Designing a minibinder against a cyclin-T1-like protein

The surface our binder covers lies in the C-terminal part of the target sequence, where two helical stretches and the loop between them present a mixture of charged, polar and nonpolar side chains. The target is a cyclin-T1-like protein from Microplitis mediator, and the sequence may represent just one of its domains.

Target sequence: MAQKWYFNKEELKNSPSSKDGISAEKELDHKQQAAYLITDLGKRLKLSEVCVYTAIVYMHRFFIHHSLAKIHRYEIATAAIFLAAKVEEEPQKSQAVISALHVCLNKYEVHQLDTTFAENQEKVKALTSNEQLLLATLGF

The starting design is a helical minibinder of 64 residues that meets this surface mainly through helices 1 and 3.

Starting sequence: SEERRKEIEEGKETLRELGEKVRKAPDPDKYEEDMKALEEIIEANEFDEKEADILFRKLMKLLQ

Backbone model:
Amino acid sequence: MAQKWYFNKEELKNSPSSKDGISAEKELDHKQQAAYLITDLGKRLKLSEVCVYTAIVYMHRFFIHHSLAKIHRYEIATAAIFLAAKVEEEPQKSQAVISALHVCLNKYEVHQLDTTFAENQEKVKALTSNEQLLLATLGF
Amino acid sequence: SEERRKEIEEGKETLRELGEKVRKAPDPDKYEEDMKALEEIIEANEFDEKEADILFRKLMKLLQ
Repeated sequence: MAQKWYFNKEELKNSPSSKDGISAEKELDHKQQAAYLITDLGKRLKLSEVCVYTAIVYMHRFFIHHSLAKIHRYEIATAAIFLAAKVEEEPQKSQAVISALHVCLNKYEVHQLDTTFAENQEKVKALTSNEQLLLATLGF
Repeated sequence: SEERRKEIEEGKETLRELGEKVRKAPDPDKYEEDMKALEEIIEANEFDEKEADILFRKLMKLLQ
């Protein structure tokens, strides 16, 4: 069955994000930003279009059950492409994904931020943790 | 502890991936001293996070 990744405003009314005070408009905007990051990560990692779409579906399904106020959309976007790559038999090393993330985030900012080794390692650790949460949420 | 050992191995894998990117960059001989330092950090009996940070930040700037 094809997985939907769009929502109307009625479906967002009772989401975990709305219960945390995030408007339906902001919820849709944040999910779009996450989808754009997934696409950008996929391009940089040279992943297939199928892998990118799978990851976007995973992200949307995740936020049916979790609030955008409790876990950052970019952390889940990153975990989603990491997991989707494994599922589609195009696996990526954790650091390769995090390095691609740094490049994408630096593009989005007007100024570049230096990333320390400690900050990088926290993102690698968070990627592993968020992948486990994603697996549990999606029922794998 | 098992958690500390996993963190150190993750750190070494981060540095290995960075080294692979440097080897594929234009003019990799330019970074020969840095690559030697990277390998020494990875192979050392104790993982020196301060030396890892110095080298990580240097190489990340060069690869941007």

Every structure and binding effect described here is a computer prediction, not a measurement. Each trial makes one substitution in the template, meaning the best design so far, and is judged against it.

Trial 1 changes E to A at position 7, in helix 1, and the predicted effect is strongly negative. In the template, this glutamate forms a salt bridge with target K125. Alanine has neither the charge nor the reach to do so, and the variant cannot be placed on the target with confidence. Loss of the charge pair is a plausible cause.

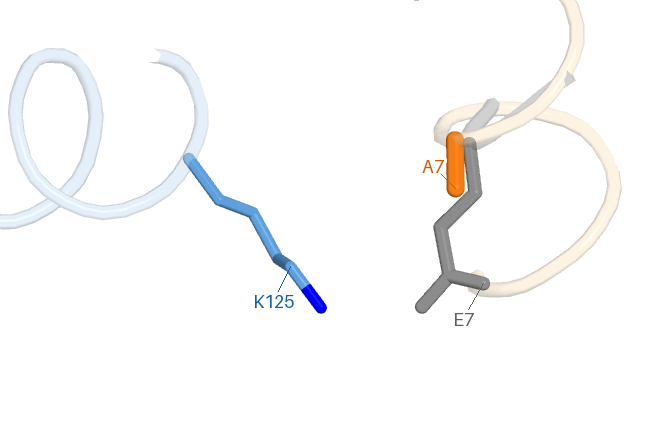
E to A at position 7 is shown on the template's pose near target K125, with the old side chain gray, the new one orange and the target's residue blue. Here and below, any dashes link polar atoms that lie close in one sampled model; the text follows the consensus of the predictions, so the two can differ.

Trial 2, T to I at position 14 in helix 1, also has a large negative predicted effect. The threonine rests against target Q95, F117 and Q121 and hydrogen-bonds to both glutamines. Isoleucine keeps the branched shape but replaces the hydroxyl with a larger, nonpolar group, and no reliable binding arrangement emerges. The site probably favors a small side chain that can both pack and hydrogen-bond.

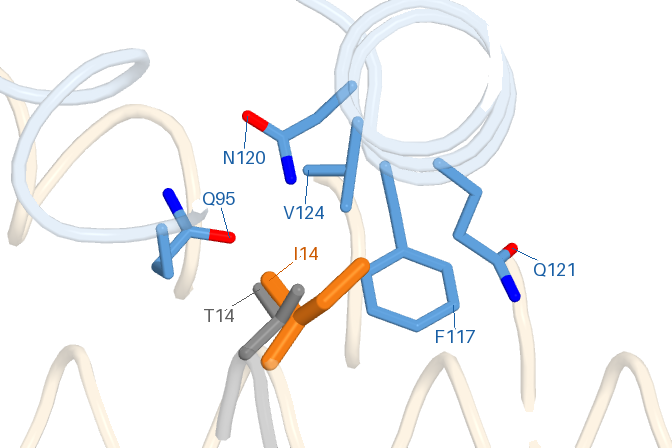
T to I at position 14 is shown among target Q95, F117, N120, Q121 and V124.

In trial 3 the substitution is F to Y at position 56, and its predicted effect is sharply negative. This helix 3 ring lies against target T116, F117 and N120. Tyrosine adds only a hydroxyl, yet the modelled complex becomes uncertain. There may be no room at the tip of the ring, or the hydroxyl may be shielded from water without finding a partner.

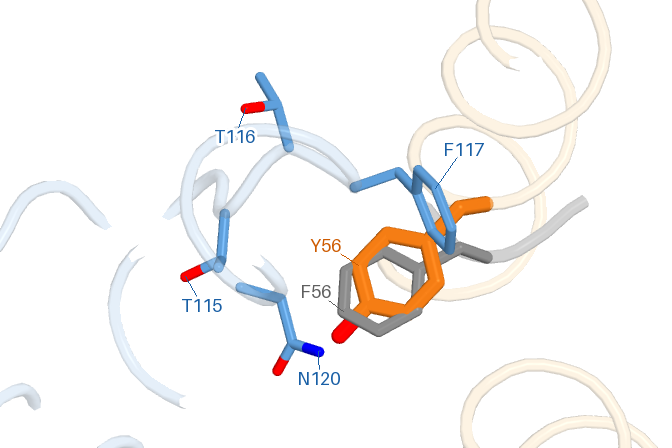
F to Y at position 56 appears with target T115, T116, F117 and N120.

Trial 4 makes the change D to N at position 53, in helix 3, with a strongly negative predicted effect. The aspartate touches target F117 and hydrogen-bonds to its backbone. Asparagine is almost the same size, but yields no dependable complex. A charged carboxylate generally accepts a backbone NH hydrogen bond more strongly than a neutral amide does, which may explain the difference.

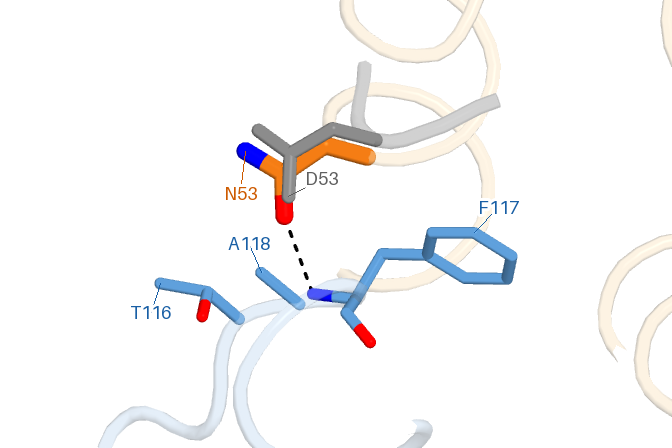
D to N at position 53 is drawn beside target T116, F117 and A118.

For trial 5, G to T at position 11, the predicted effect is negative by a wide margin. This helix 1 glycine only grazes target F117 and Q121, and with threonine the binder has no well-defined placement. A branched side chain may crowd a spot where the two proteins approach closely. A residue that makes little contact can still matter for the space it leaves.

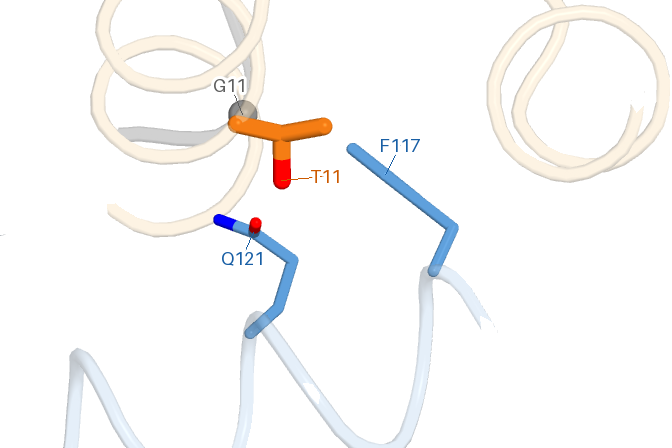
G to T at position 11 is overlaid on the template's pose near target F117 and Q121.

Trial 6 changes A to N at position 52, in helix 3. The predicted effect is strongly negative. The alanine's methyl group sits against target F117, whereas the asparagine variant gives no trustworthy model of binding. A larger, polar amide is presumably a poor substitute for a compact nonpolar contact with that phenylalanine.

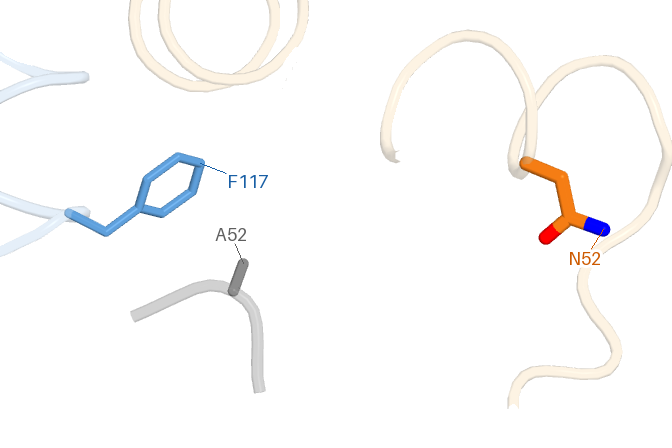
A to N at position 52 is overlaid on the template's pose beside target F117.

Trial 7 tests T to N at position 14, and the predicted effect is heavily negative. Asparagine could in principle hydrogen-bond to target Q95 and Q121 as threonine does, but the variant finds no convincing fit. Since both isoleucine and asparagine fare badly, neither branching nor polarity alone seems sufficient. Threonine combines them in a very small volume.

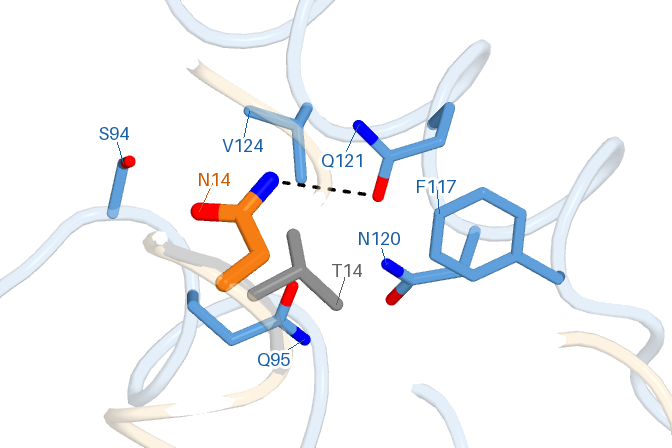
T to N at position 14 is shown with target S94, Q95, F117, N120, Q121 and V124.

Trial 8, K to R at position 61, has a negative predicted effect, though a smaller one than those above. Near the end of helix 3, the lysine forms a salt bridge with target D114. Arginine retains the positive charge, yet its complex is uncertain. Charge cannot explain this result; the broader guanidinium group may suit the local geometry less well.

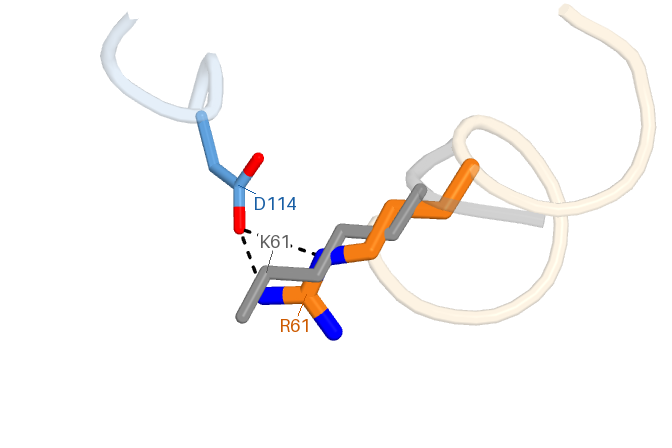
K to R at position 61 appears next to target D114.

Trial 9 changes E to P at position 13, and the predicted effect is negative. The glutamate pairs with target K93, while the proline variant lacks a secure placement. Proline removes both the charge and a backbone NH within helix 1, so the lost salt bridge and a distorted helix are both possible causes.

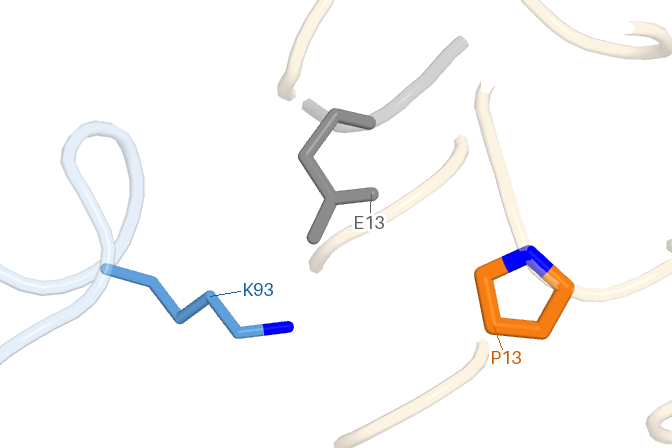
E to P at position 13 is overlaid on the template's pose near target K93.

With trial 10, L to I at position 15, the predicted effect is strongly negative. The leucine reaches from helix 1 to target F117. Isoleucine is similarly hydrophobic but branches closer to the backbone, and no reliable complex results. Packing around F117 appears to depend on shape as well as hydrophobicity. The starting design is still the template.

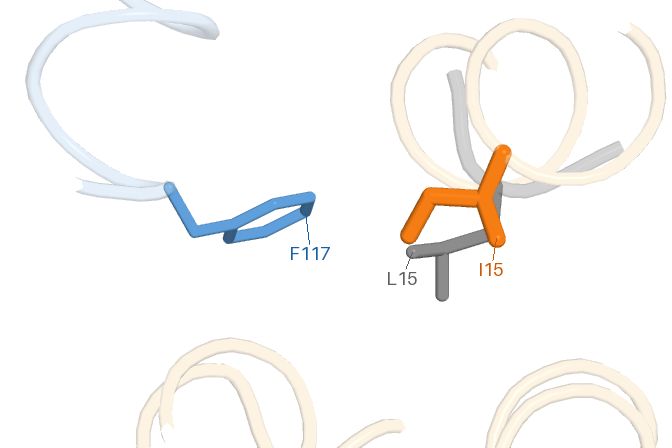
L to I at position 15 is overlaid on the template's pose beside target F117.

Trial 11 changes E to Q at position 17, in helix 1, and the predicted effect is strongly positive. The glutamate lies against target Q95 and A96. Glutamine instead contacts K93 and Q95 and adds a hydrogen bond to the backbone of Q95. Its amide can donate a hydrogen bond to a carbonyl, which a carboxylate cannot, and this likely contributes to the gain. Elsewhere, binder M60 comes into contact with target S99. This variant becomes the template.

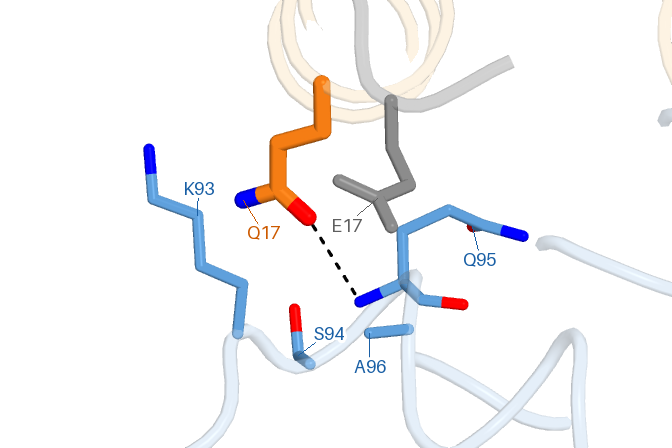
E to Q at position 17 is shown with target K93, S94, Q95 and A96.

Trial 12 repeats T to I at position 14, now with binder Q17 present, and again the predicted effect is large and negative. Here the threonine still nestles among target Q95, F117 and Q121, but hydrogen-bonds only to Q121. Isoleucine once more leaves the binding arrangement unresolved, suggesting that the new template still needs threonine's hydroxyl, its small size, or both.

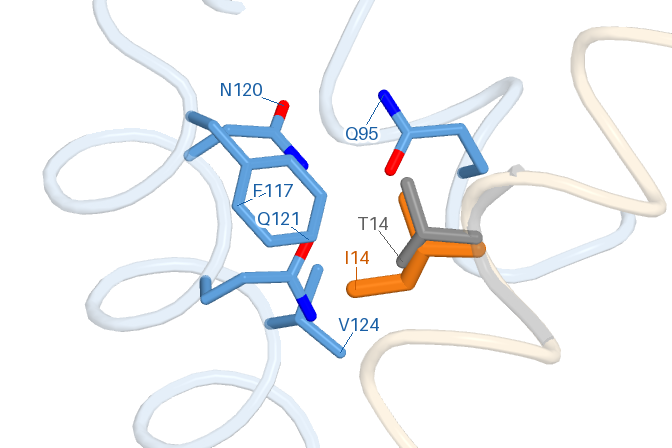
T to I at position 14 is overlaid on the template's pose among target Q95, F117, N120, Q121 and V124.

In trial 13, E to S at position 10 has a strongly negative predicted effect. In the current template this helix 1 glutamate leans on target V124, and the serine variant cannot be positioned reliably. Serine may be too short to keep the contact, but it also favors helices less than glutamate does, so the cause need not lie at the interface.

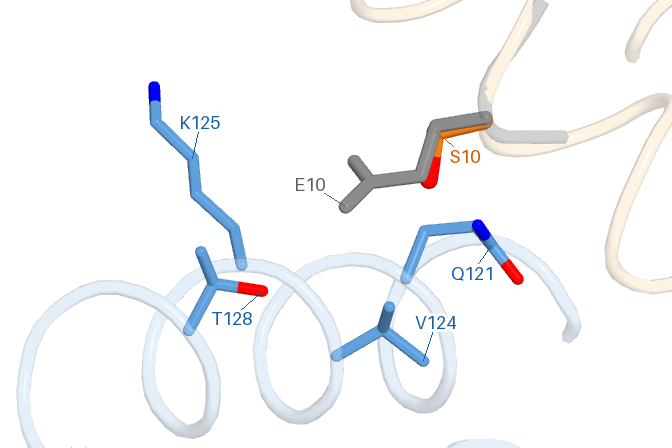
E to S at position 10 is overlaid on the template's pose near target Q121, V124, K125 and T128.

Trial 14 changes K to E at position 21, in helix 1. The predicted effect is positive. The lysine has no consistent contact with the target, whereas glutamate settles against target A96. Meanwhile, binder E10 loses its contact with target V124, and binder R57 its contact with target T116, so neither seems indispensable. The new packing may help, as may removing a positive charge in the neighborhood of target K93, although E21 itself forms no salt bridge. The variant becomes the template, carrying both Q17 and E21.

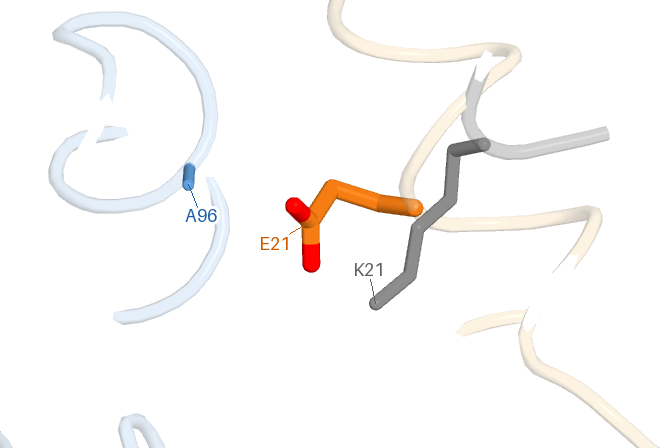
K to E at position 21 is drawn with target A96.

Trial 15 makes the change L to Y at position 15, and the predicted effect is sharply negative. The leucine contacts target F117, but the tyrosine is modelled against target W5 and Y6, with the binder in a different pose. These new contacts therefore do not add to the original interface. Together with the isoleucine result, this suggests that the space beside F117 is particularly suited to leucine's shape.

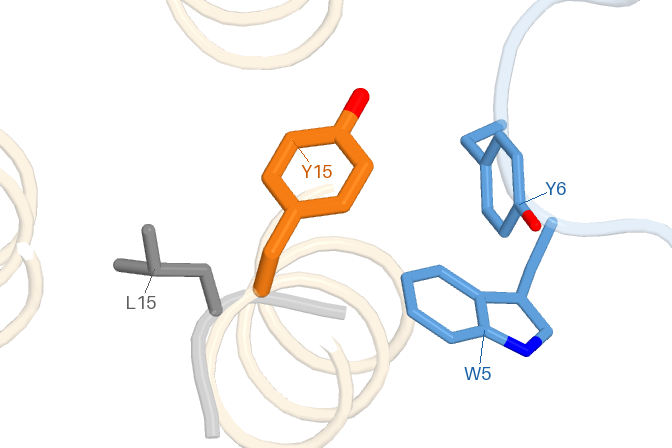
L to Y at position 15 is shown with target W5 and Y6, with the template overlaid on the variant's pose.

Trial 16, D to L at position 34 in helix 2, has a strongly negative predicted effect. The aspartate makes no persistent contact with the target, yet the leucine variant gives no dependable complex. The contacts do not explain this result, though an effect on the binder's own fold is possible.

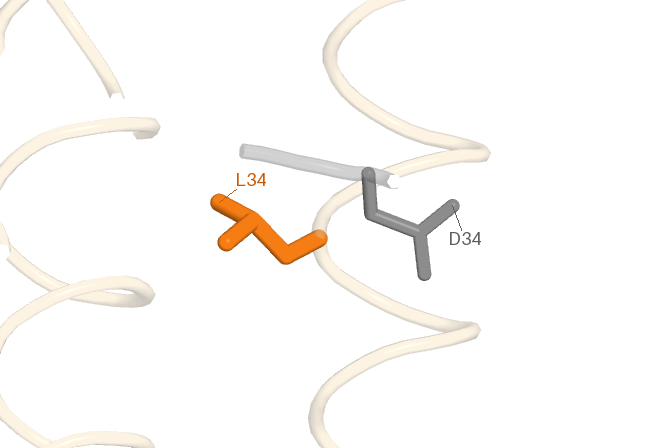
D to L at position 34 is overlaid on the template's pose, with no target residue close enough to draw.

The best design overall is the one from trial 14, which combines E to Q at position 17 with K to E at position 21. Relative to the start, the predicted effect is strongly positive, and the interface is modelled with confidence.

Final sequence: SEERRKEIEEGKETLRQLGEEVRKAPDPDKYEEDMKALEEIIEANEFDEKEADILFRKLMKLLQ

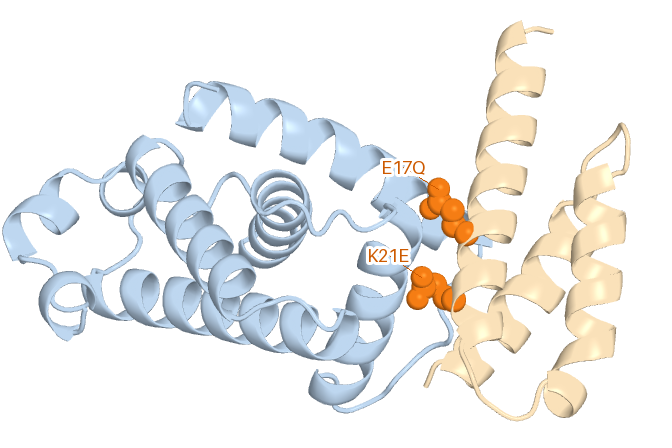
The final complex shows the target in pale blue and the binder in pale orange, with the substituted side chains Q17 and E21 as orange spheres.

The predictions favor a binder that fits closely around target F117. Binder T14, L15, D53 and F56 all touch it, as does the untested loop residue F47. The preferred side chains are a small hydroxyl-bearing one at 14 that also hydrogen-bonds to target Q121, leucine at 15, a carboxylate at 53 for the backbone of F117, and an unsubstituted aromatic ring at 56. Nearby positions 11 and 52 are best kept small.

Around this center, the predictions favor an amide at binder position 17 for the backbone of target Q95, glutamate at 21 against target A96, and lysine at 61 opposite target D114. In the final model, binder E20 also pairs with target K93, and binder M60 rests on target S99 and H102, though neither position is tested. The glutamates at binder positions 7, 10 and 13 and the aspartate at 34 seem worth keeping, even though they are not among the final contacts. What the predictions disfavor is added bulk or altered branching near F117, proline within helix 1, and the assumption that a chemically similar residue is a safe replacement.